Designing a Minibinder for Diguanylate Cyclase DosC

How does a small helical protein hold on to a surface that is already well suited to water? This site on diguanylate cyclase DosC, from an unclassified Amycolatopsis, spreads acidic and other polar side chains across helices and loops, with a few hydrophobic ones among them. Burying a polar group costs it its water, so a binder has to offer something in exchange. All structures and outcomes here are model predictions, not experimental findings.

Target sequence: MIALVALHRGLLLTQFQRDARTDVTTGLATKRWWRTVAERYLERARANQDSVGVLLLDLDHFKAINDTYGHPTGDLVLREIALSLRDEVREQDVCGRWGGEEFAIALPDIPSAEHLGHIADRIRRRIPQVIVTLPGQDSVISDLTVSIGCALYPAEHLTSVDDVLVAADAALYRAKQAGRNRVELASA

Starting binder, 85 residues: EDIDYELLYYFLSDEDLDELIAIVKRAYSSGSSSGSLSEEDRARFMALYERAERRAAENPSSRRRRPGFRLRKRAAELLLRALRR

Computed backbone of the complex, before any changes:
């Protein structure tokens, strides 16, 4: 009797933890969980005098996808993008859903801003190759693009996860203003 | 016409993957309702498949996941579906 109740509570706690850490639509980390992991990476990097890269990504023209195909198809697009992001990074890298069409990646042990930019550009080049099949149709959505802002910790005046995210977000904004489908690094 | 799926998953170069994806996109473009390959694209596929066979022969024990593994698997699945038509 008591053991059965404890088992049911254990199963509920596991589901709650899963819901708090994992975005249902994409399977990536939630914004809150991604932030927690990124904070741990920055703490470790500070202690070991290592570096952490942060990417903020925004899927270009995603509103048009929802307007044309409806939200269920938009969710399929987000899921396929999420799978592609995971597939392009290392096991230790953490990918999260940062907003409706925004993603975040934290990459520990990145040797330079130049190396981070190369990783981001590889990801950017892969996104147009993602193929999303439409249910009940023989057609696909492809040739999607993404804009990416990058910031490397440590850097001048960047001491917290929030500082790094602000820098990456400013770079992402420049990428979108410069024509989208591009990578921008946080300015030195 | 026995296609070894594992060759498509493990032994395509990045350039072969780009080509495979282009073939798949053409097969599933709007207006092509059948999801089938043109004769030219069948030939392109066979050429990249033969390159993958050569790489597998050169490295017979090398079957590890690479960046882009899920994209390779997805593209191969769609391509093989189009071949069966």
């Amino acid at each position: 009797m008591i053991a059965l109740v404890a088992l049911h509570r254990g199963l509920l706690l596991t589901q709650f933890q899963r819901d708090a850490r994992t975005d249902v639509t994409t399977g990536l980390a939630t914004k809150r969980w991604w932030r927690t992991v990124a904070e741990r990476y920055l703490e470790r990097a500070r202690a070991n005098q290592d570096s952490v890269g942060v990417l903020l990504l925004d899927l270009d023209h995603f509103k048009a996808i929802n307007d044309t195909y409806g939200h269920p198809t938009g969710d399929l697009v987000l899921r396929e993008i999420a799978l592609s992001l995971r597939d392009e990074v290392r096991e230790q890298d953490v990918c999260g859903r940062w907003g409706g069409e925004e993603f975040a990646i934290a990459l520990p042990d990145i040797p330079s801003a130049e190396h981070l930019g190369h990783i981001a550009d590889r990801i950017r080049r892969r996104i147009p190759q993602v193929i999303v099949t439409l249910p009940g149709q023989d057609s696909v959505i492809s040739d999607l693009t993404v804009s990416i802002g990058c910031a490397l910790y440590p850097a001048e005046h960047l001491t917290s996860v929030d500082d790094v995210l602000v820098a990456a977000d400013a770079a992402l904004y420049r990428a979108k203003q410069a024509g989208r489908n591009r990578v921008e690094l946080a300015s030195a | 016409e026995d296609i070894d799926y594992e060759l498509l998953y493990y032994f395509l170069s990045d350039e072969d993957l780009d080509e495979l994806i282009a073939i798949v996109k053409r097969a599933y473009s709007s207006g092509s309702s059948s999801g089938s390959l043109s004769e030219e694209d069948r030939a392109r596929f066979m050429a990249l498949y033969e390159r993958a066979e050569r790489r597998a022969a050169e490295n017979p024990s090398s079957r590890r996941r690479r960046p882009g593994f899920r994209l390779r698997k997805r593209a191969a699945e769609l391509l093989l579906r189009a071949l069966r038509r």

The binder meets the target mainly through its second and fourth helices. Each mutant is made from, and compared with, the best design so far, initially this starting sequence.

Q: What does I21K+S34R+L71T+R85N do?

A: It is computed to be strongly unfavorable and is dropped. Beforehand, binder Ile21 in helix 2 and Leu71 in helix 4 rest against target Gln129, while binder loop residues Ser34 and Arg85 respectively graze and form a salt bridge with target Asp138. The mutant cannot be placed reliably. Losing hydrophobic surface and a charge pair is a plausible cause, but no single mutation can be blamed.

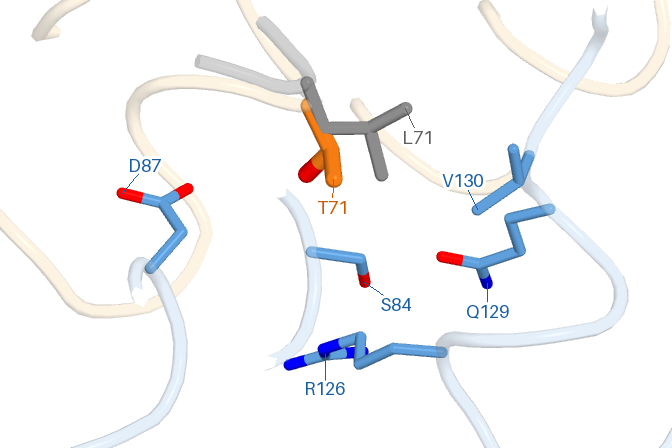
L71T is shown near target Asp87, Arg126 and Gln129, with the old side chain gray, the new one orange and target residues blue. The close-ups each come from a single predicted structure, whose polar contacts are dashed; the discussion ignores those that don't recur across predictions.

Q: How does D14R+R70D fare?

A: The pair is expected to hurt badly and is not kept. Binder Asp14 in helix 2 lies just within reach of target Arg126, and binder Arg70 in helix 4 contacts target Leu83 and Asp87. The new arrangement is uncertain, but each reversal would bring like charges together, which suggests repulsion.

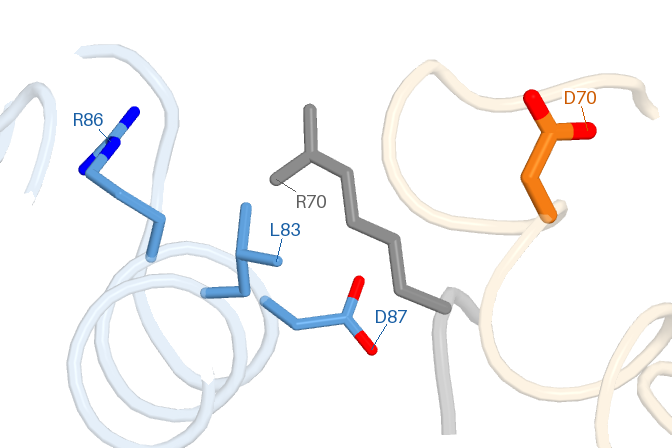
R70D is overlaid on the earlier design's pose beside target Leu83, Arg86 and Asp87.

Q: What follows from I21Y+R85N?

A: This mutant is computed to be highly unfavorable and is discarded. Its position on the target is unresolved. Tyrosine may be too bulky where binder Ile21 meets target Gln129, and neutral asparagine cannot replace the salt bridge from binder Arg85 to target Asp138. Either or both could be responsible.

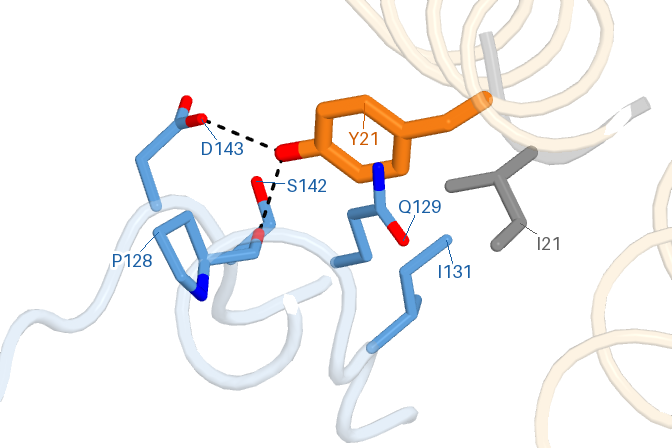
I21Y appears with target Pro128, Gln129 and Ile131.

Q: What is the effect of F69Q?

A: It is expected to hurt, so binder Phe69 stays. This helix 4 residue hydrogen-bonds to target Asp87 through its backbone, which glutamine could also do, yet the mutant has no dependable placement. The contacts do not explain the result.

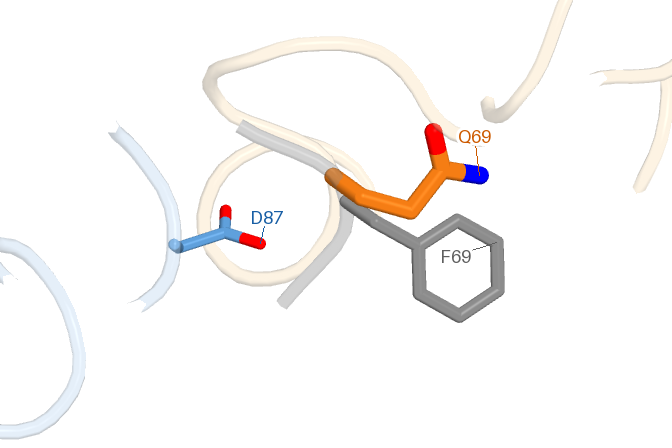
F69Q is shown beside target Asp87.

Q: How does D14E+I21K+F69K+R85F compare?

A: The set is computed to be very unfavorable and is left behind, with no trustworthy model of its contacts. Binder position 14 keeps its negative charge near target Arg126, but lysines replace hydrophobic residues near target Gln129 and Asp87, and target Asp138 loses its salt-bridge partner. These effects cannot be separated.

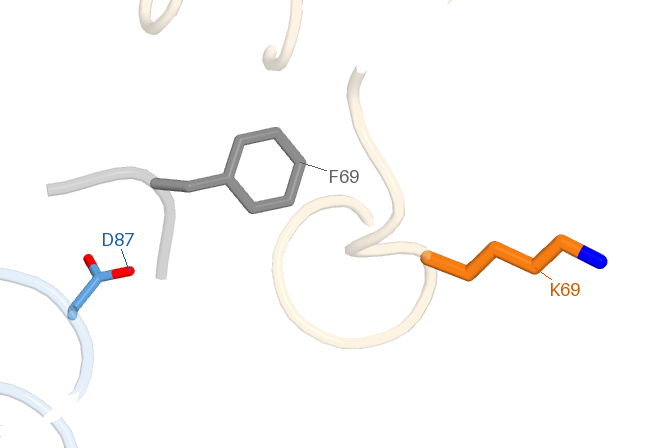
F69K is superimposed on the earlier design's pose next to target Asp87.

Q: What happens with R70N?

A: This mutation is computed to be favorable, and the mutant becomes the best design so far. Binder Asn70 keeps the arginine's contact and backbone hydrogen bond with target Asp87 but no longer touches target Leu83. Elsewhere, binder Gly68 loses a hydrogen bond to that aspartate, and binder Arg72 approaches the like-charged target Arg126. None of this accounts for the gain, though it shows that position 70 need not be positive to sit beside an acid.

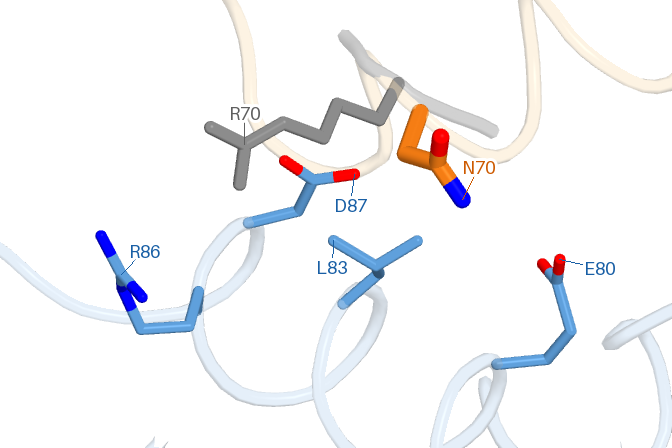
R70N is shown among target Glu80, Leu83, Arg86 and Asp87.

Q: What does K25R do?

A: It is expected to hurt greatly, and lysine is retained. Binder Lys25 in helix 2 hydrogen-bonds to the backbone of target Pro128, lies against target Ser142 and forms a salt bridge with target Asp143. Arginine preserves the charge but yields no reliable complex. Its broad, flat end probably fits these partners less well than lysine's compact amino group.

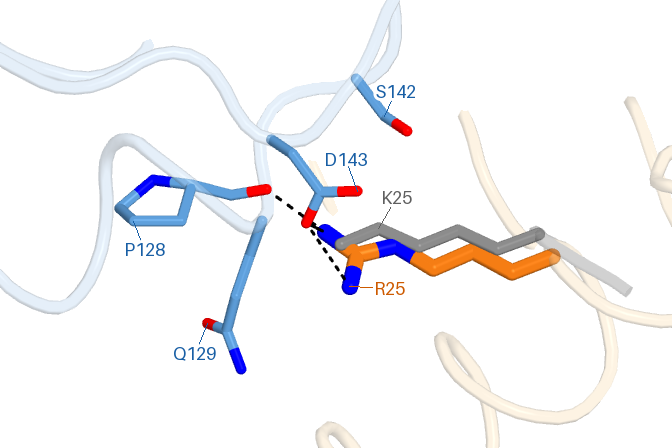
K25R appears with target Pro128, Ser142 and Asp143.

Q: What comes of V24F+Y28Q+P67R+G68D?

A: Together they are computed to be strongly unfavorable, and none is kept. In helix 2, binder Val24 touches target Ile131, and binder Tyr28 lies along target Asp138, Ser139 and Val140. In a binder loop, Pro67 skims the surface and the Gly68 backbone hydrogen-bonds to target Glu88. With the new geometry uncertain, the possible causes include crowding by phenylalanine, loss of the tyrosine ring and an added acid near target acids.

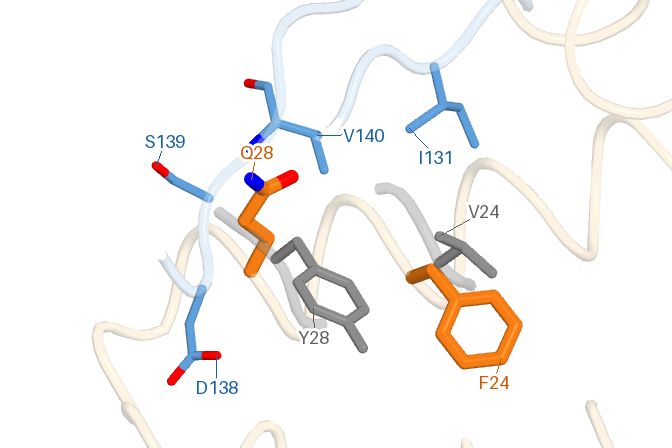
V24F+Y28Q is laid over the earlier design's pose with target Ile131, Asp138, Ser139 and Val140.

Q: How does I21V+K25L fare?

A: This pair is expected to hurt severely and is rejected. The prediction does not settle on a bound arrangement. Valine trims the side chain facing target Gln129, while leucine cannot make binder Lys25's polar bonds to target Pro128 and Asp143. Given K25R, losing the lysine is the likelier cause, although this mutant does not isolate it.

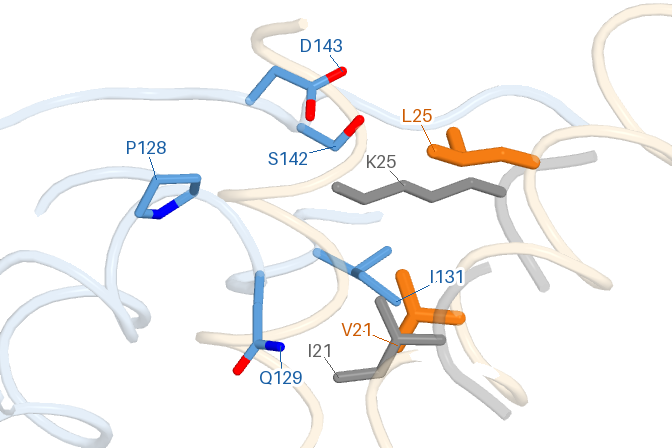
I21V+K25L is overlaid on the earlier design's pose near target Pro128, Gln129 and Asp143.

Q: What about L71K+L78Y?

A: It is computed to be highly unfavorable, so both leucines remain. In helix 4, binder Leu71 meets target Gln129 and binder Leu78 meets target Ile131. The mutant's contacts are unknown, but partly burying a charge at the first position or fitting a polar ring at the second could be costly.

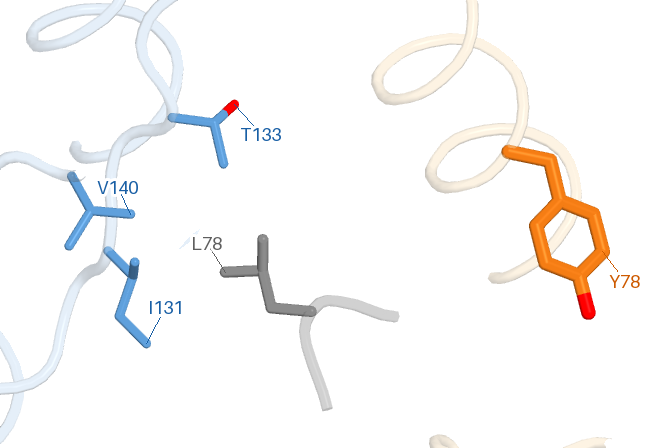
L78Y is placed on the earlier design's pose beside target Ile131, Thr133 and Val140.

Q: What is the effect of F69Y+L71V?

A: The pair is expected to help greatly, and both mutations join R70N in the best design so far. Binder Tyr69 keeps the backbone hydrogen bond to target Asp87. Where binder Leu71 touched only target Gln129, valine also nestles against target Arg126 and Val130. The shorter, branched side chain may let helix 4 seat more closely, though the tyrosine could share the credit.

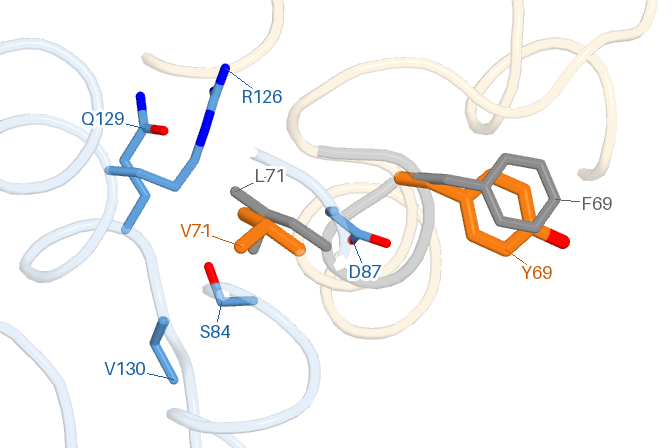
F69Y+L71V is shown with target Asp87, Arg126, Gln129 and Val130.

Q: What does D14E+D18A+I21V+A43R do?

A: The combination is computed to be favorable, and all four are carried forward. Binder Glu14, one methylene longer than aspartate, turns a glancing contact with target Arg126 into a salt bridge, and binder Arg72 no longer sits close to that arginine. In helix 2, binder Ala18 gives up a hydrogen bond to target Gln129, while binder Val21 still touches that glutamine but loses target Ile131. Binder position 43 in helix 3 has no lasting target contact before or after. The salt bridge is an attractive explanation, but it is not tested alone, and D14E did not rescue the earlier mutant that contained it.

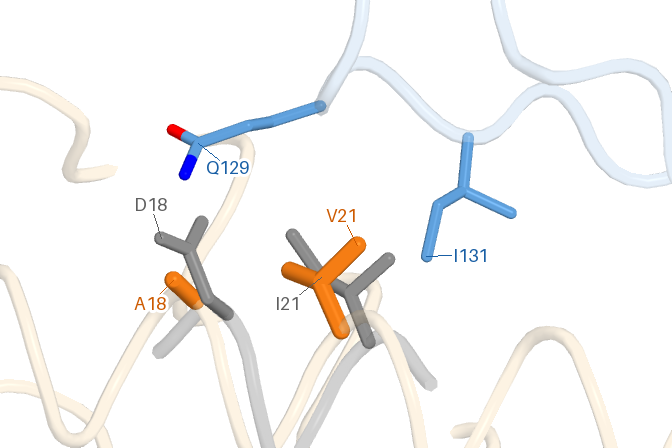
D18A+I21V appears beside target Gln129 and Ile131.

Q: How does G35A+N70L compare?

A: It is expected to hurt and is set aside. By now binder Asn70 touches target Leu83 and hydrogen-bonds to target Glu80. Leucine keeps the first contact and the backbone bond to target Asp87 but loses the bond to the glutamate. In a binder loop, the Ala35 backbone gains a hydrogen bond to target Asp138 as binder Ser34 loses one. Either the missing amide or the altered loop may be the cost.

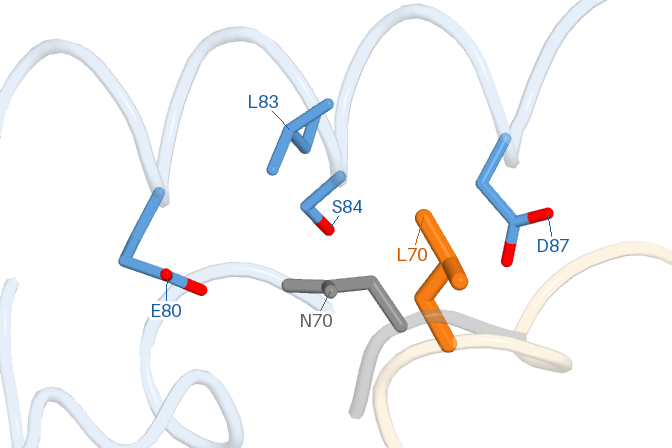
N70L is shown among target Glu80, Leu83, Ser84 and Asp87.

Q: What happens with E14V?

A: This mutation is computed to be strongly unfavorable, and binder Glu14 stays. Valine has neither the charge nor the reach for the salt bridge to target Arg126, and the binder can no longer be positioned with confidence. As a lone mutation, it supports the inference that this charge pair matters.

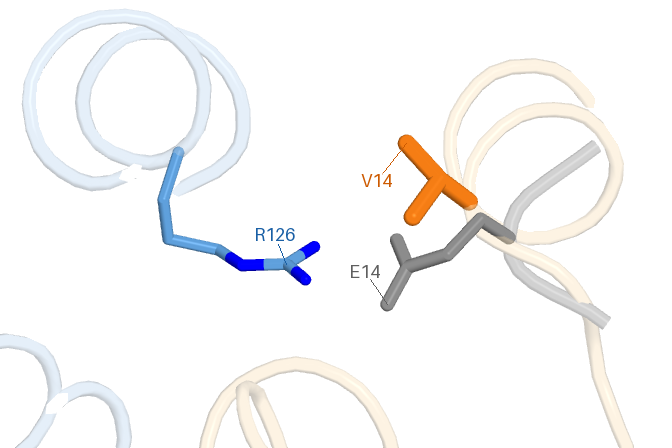
E14V appears next to target Arg126.

Q: What follows from A56F?

A: It is expected to hurt and is not adopted. Neither side chain at this helix 3 position steadily touches the target. Elsewhere, binder Arg65 gains a salt bridge to target Asp87, but binder Ser34 loses its hydrogen bond to target Asp138 and binder Leu78 parts from target Thr133. The large ring may act indirectly by shifting the binder's helices.

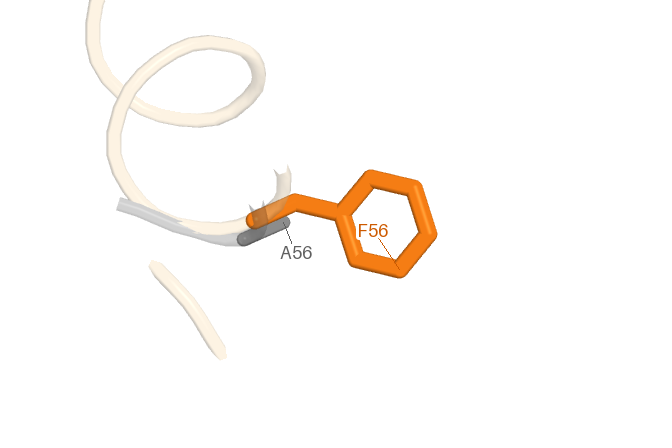
A56F is shown with no target residue near enough to draw.

Q: What is the effect of E1Q?

A: It is computed to be roughly neutral, and the best design so far is unchanged. The binder's first residue makes no persistent target contact in either form. The hydrogen bond from binder Ser34 to the backbone of target Asp138 disappears here too, which suggests that it counts for little by itself.

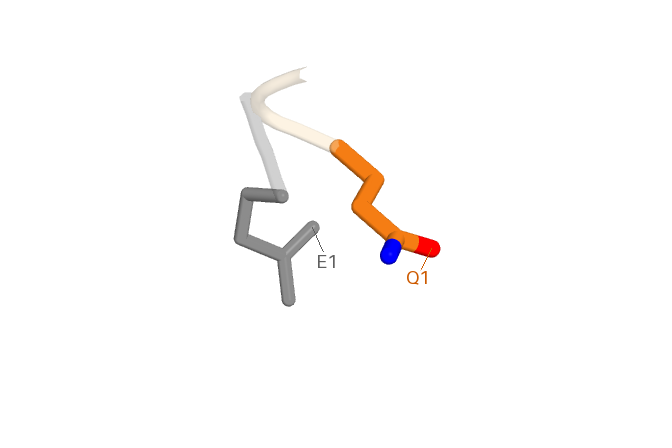
E1Q is shown without target residues, as none lies close enough.

Q: How does V21I+L48I+Y69F+N70R fare?

A: The set is computed to be unfavorable and is dropped. Binder Ile21 still meets target Gln129, binder Phe69 keeps the backbone bond to target Asp87, and binder position 48 in helix 3 stays out of steady contact. Binder Arg70 replaces the hydrogen bond to target Glu80 with a salt bridge, and binder Arg74 gains a hydrogen bond to target Thr133, but binder Arg72 again nears target Arg126. That approach also accompanied the favorable R70N, so the contacts give no clear explanation. The outcome does agree with the earlier preference for asparagine over arginine.

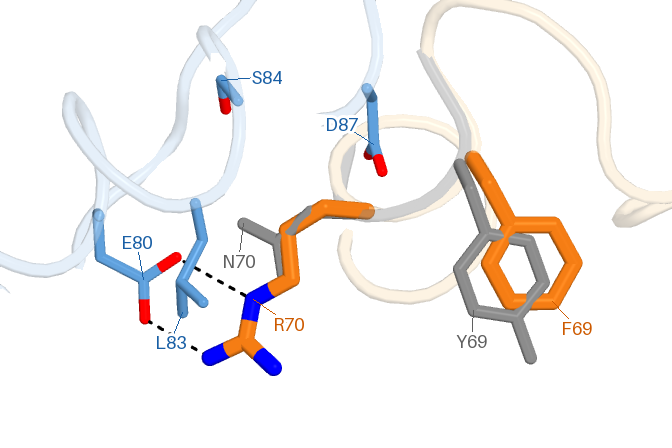
Y69F+N70R appears with target Glu80, Leu83, Ser84 and Asp87.

The best design overall carries D14E+D18A+I21V+A43R+F69Y+R70N+L71V. It is computed to be far more favorable than the start, and its interface is predicted with confidence.

Final sequence: EDIDYELLYYFLSEEDLAELVAIVKRAYSSGSSSGSLSEEDRRRFMALYERAERRAAENPSSRRRRPGYNVRKRAAELLLRALRR

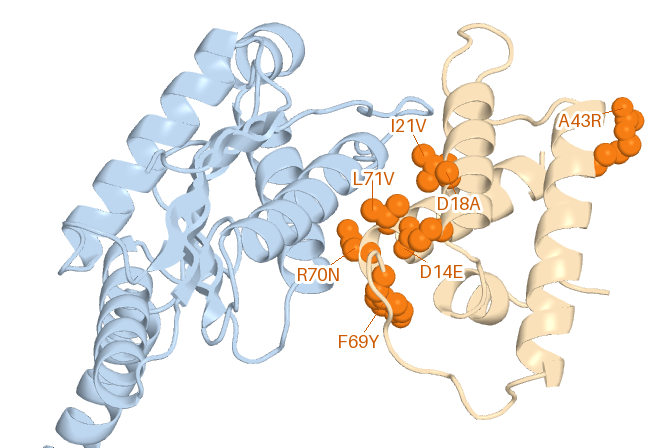
The whole final complex is shown with the target pale blue, the binder pale orange and the side chains that differ from the start as orange spheres.

Against this target, the predictions favor charged side chains of suitable length and shape around compact hydrophobic ones. On binder helix 2, the clearest preferences are glutamate at 14 for target Arg126 and lysine at 25 for target Pro128 and Asp143. Binder Val21, Val24 and Tyr28 cover target Gln129, Ile131 and Val140, respectively.

On binder helix 4, the predictions favor an aromatic residue at 69 and asparagine at 70, both with backbones bonded to target Asp87, and the asparagine joins binder Arg74 in engaging target Glu80. Binder Val71 fits against target Arg126, Gln129 and Val130, binder Leu78 covers target Ile131 and Thr133, and the binder's terminal Arg85 pairs with target Asp138, although these three are tested only in combinations.

The predictions disfavor removing the acid at binder position 14, replacing lysine at 25 even with arginine, and putting glutamine at 69 or phenylalanine at 56. Less directly, they argue against lysine at 21 or 71, aromatic rings at 21, 24 or 78, and acids at 68 or 70, which face the target's own.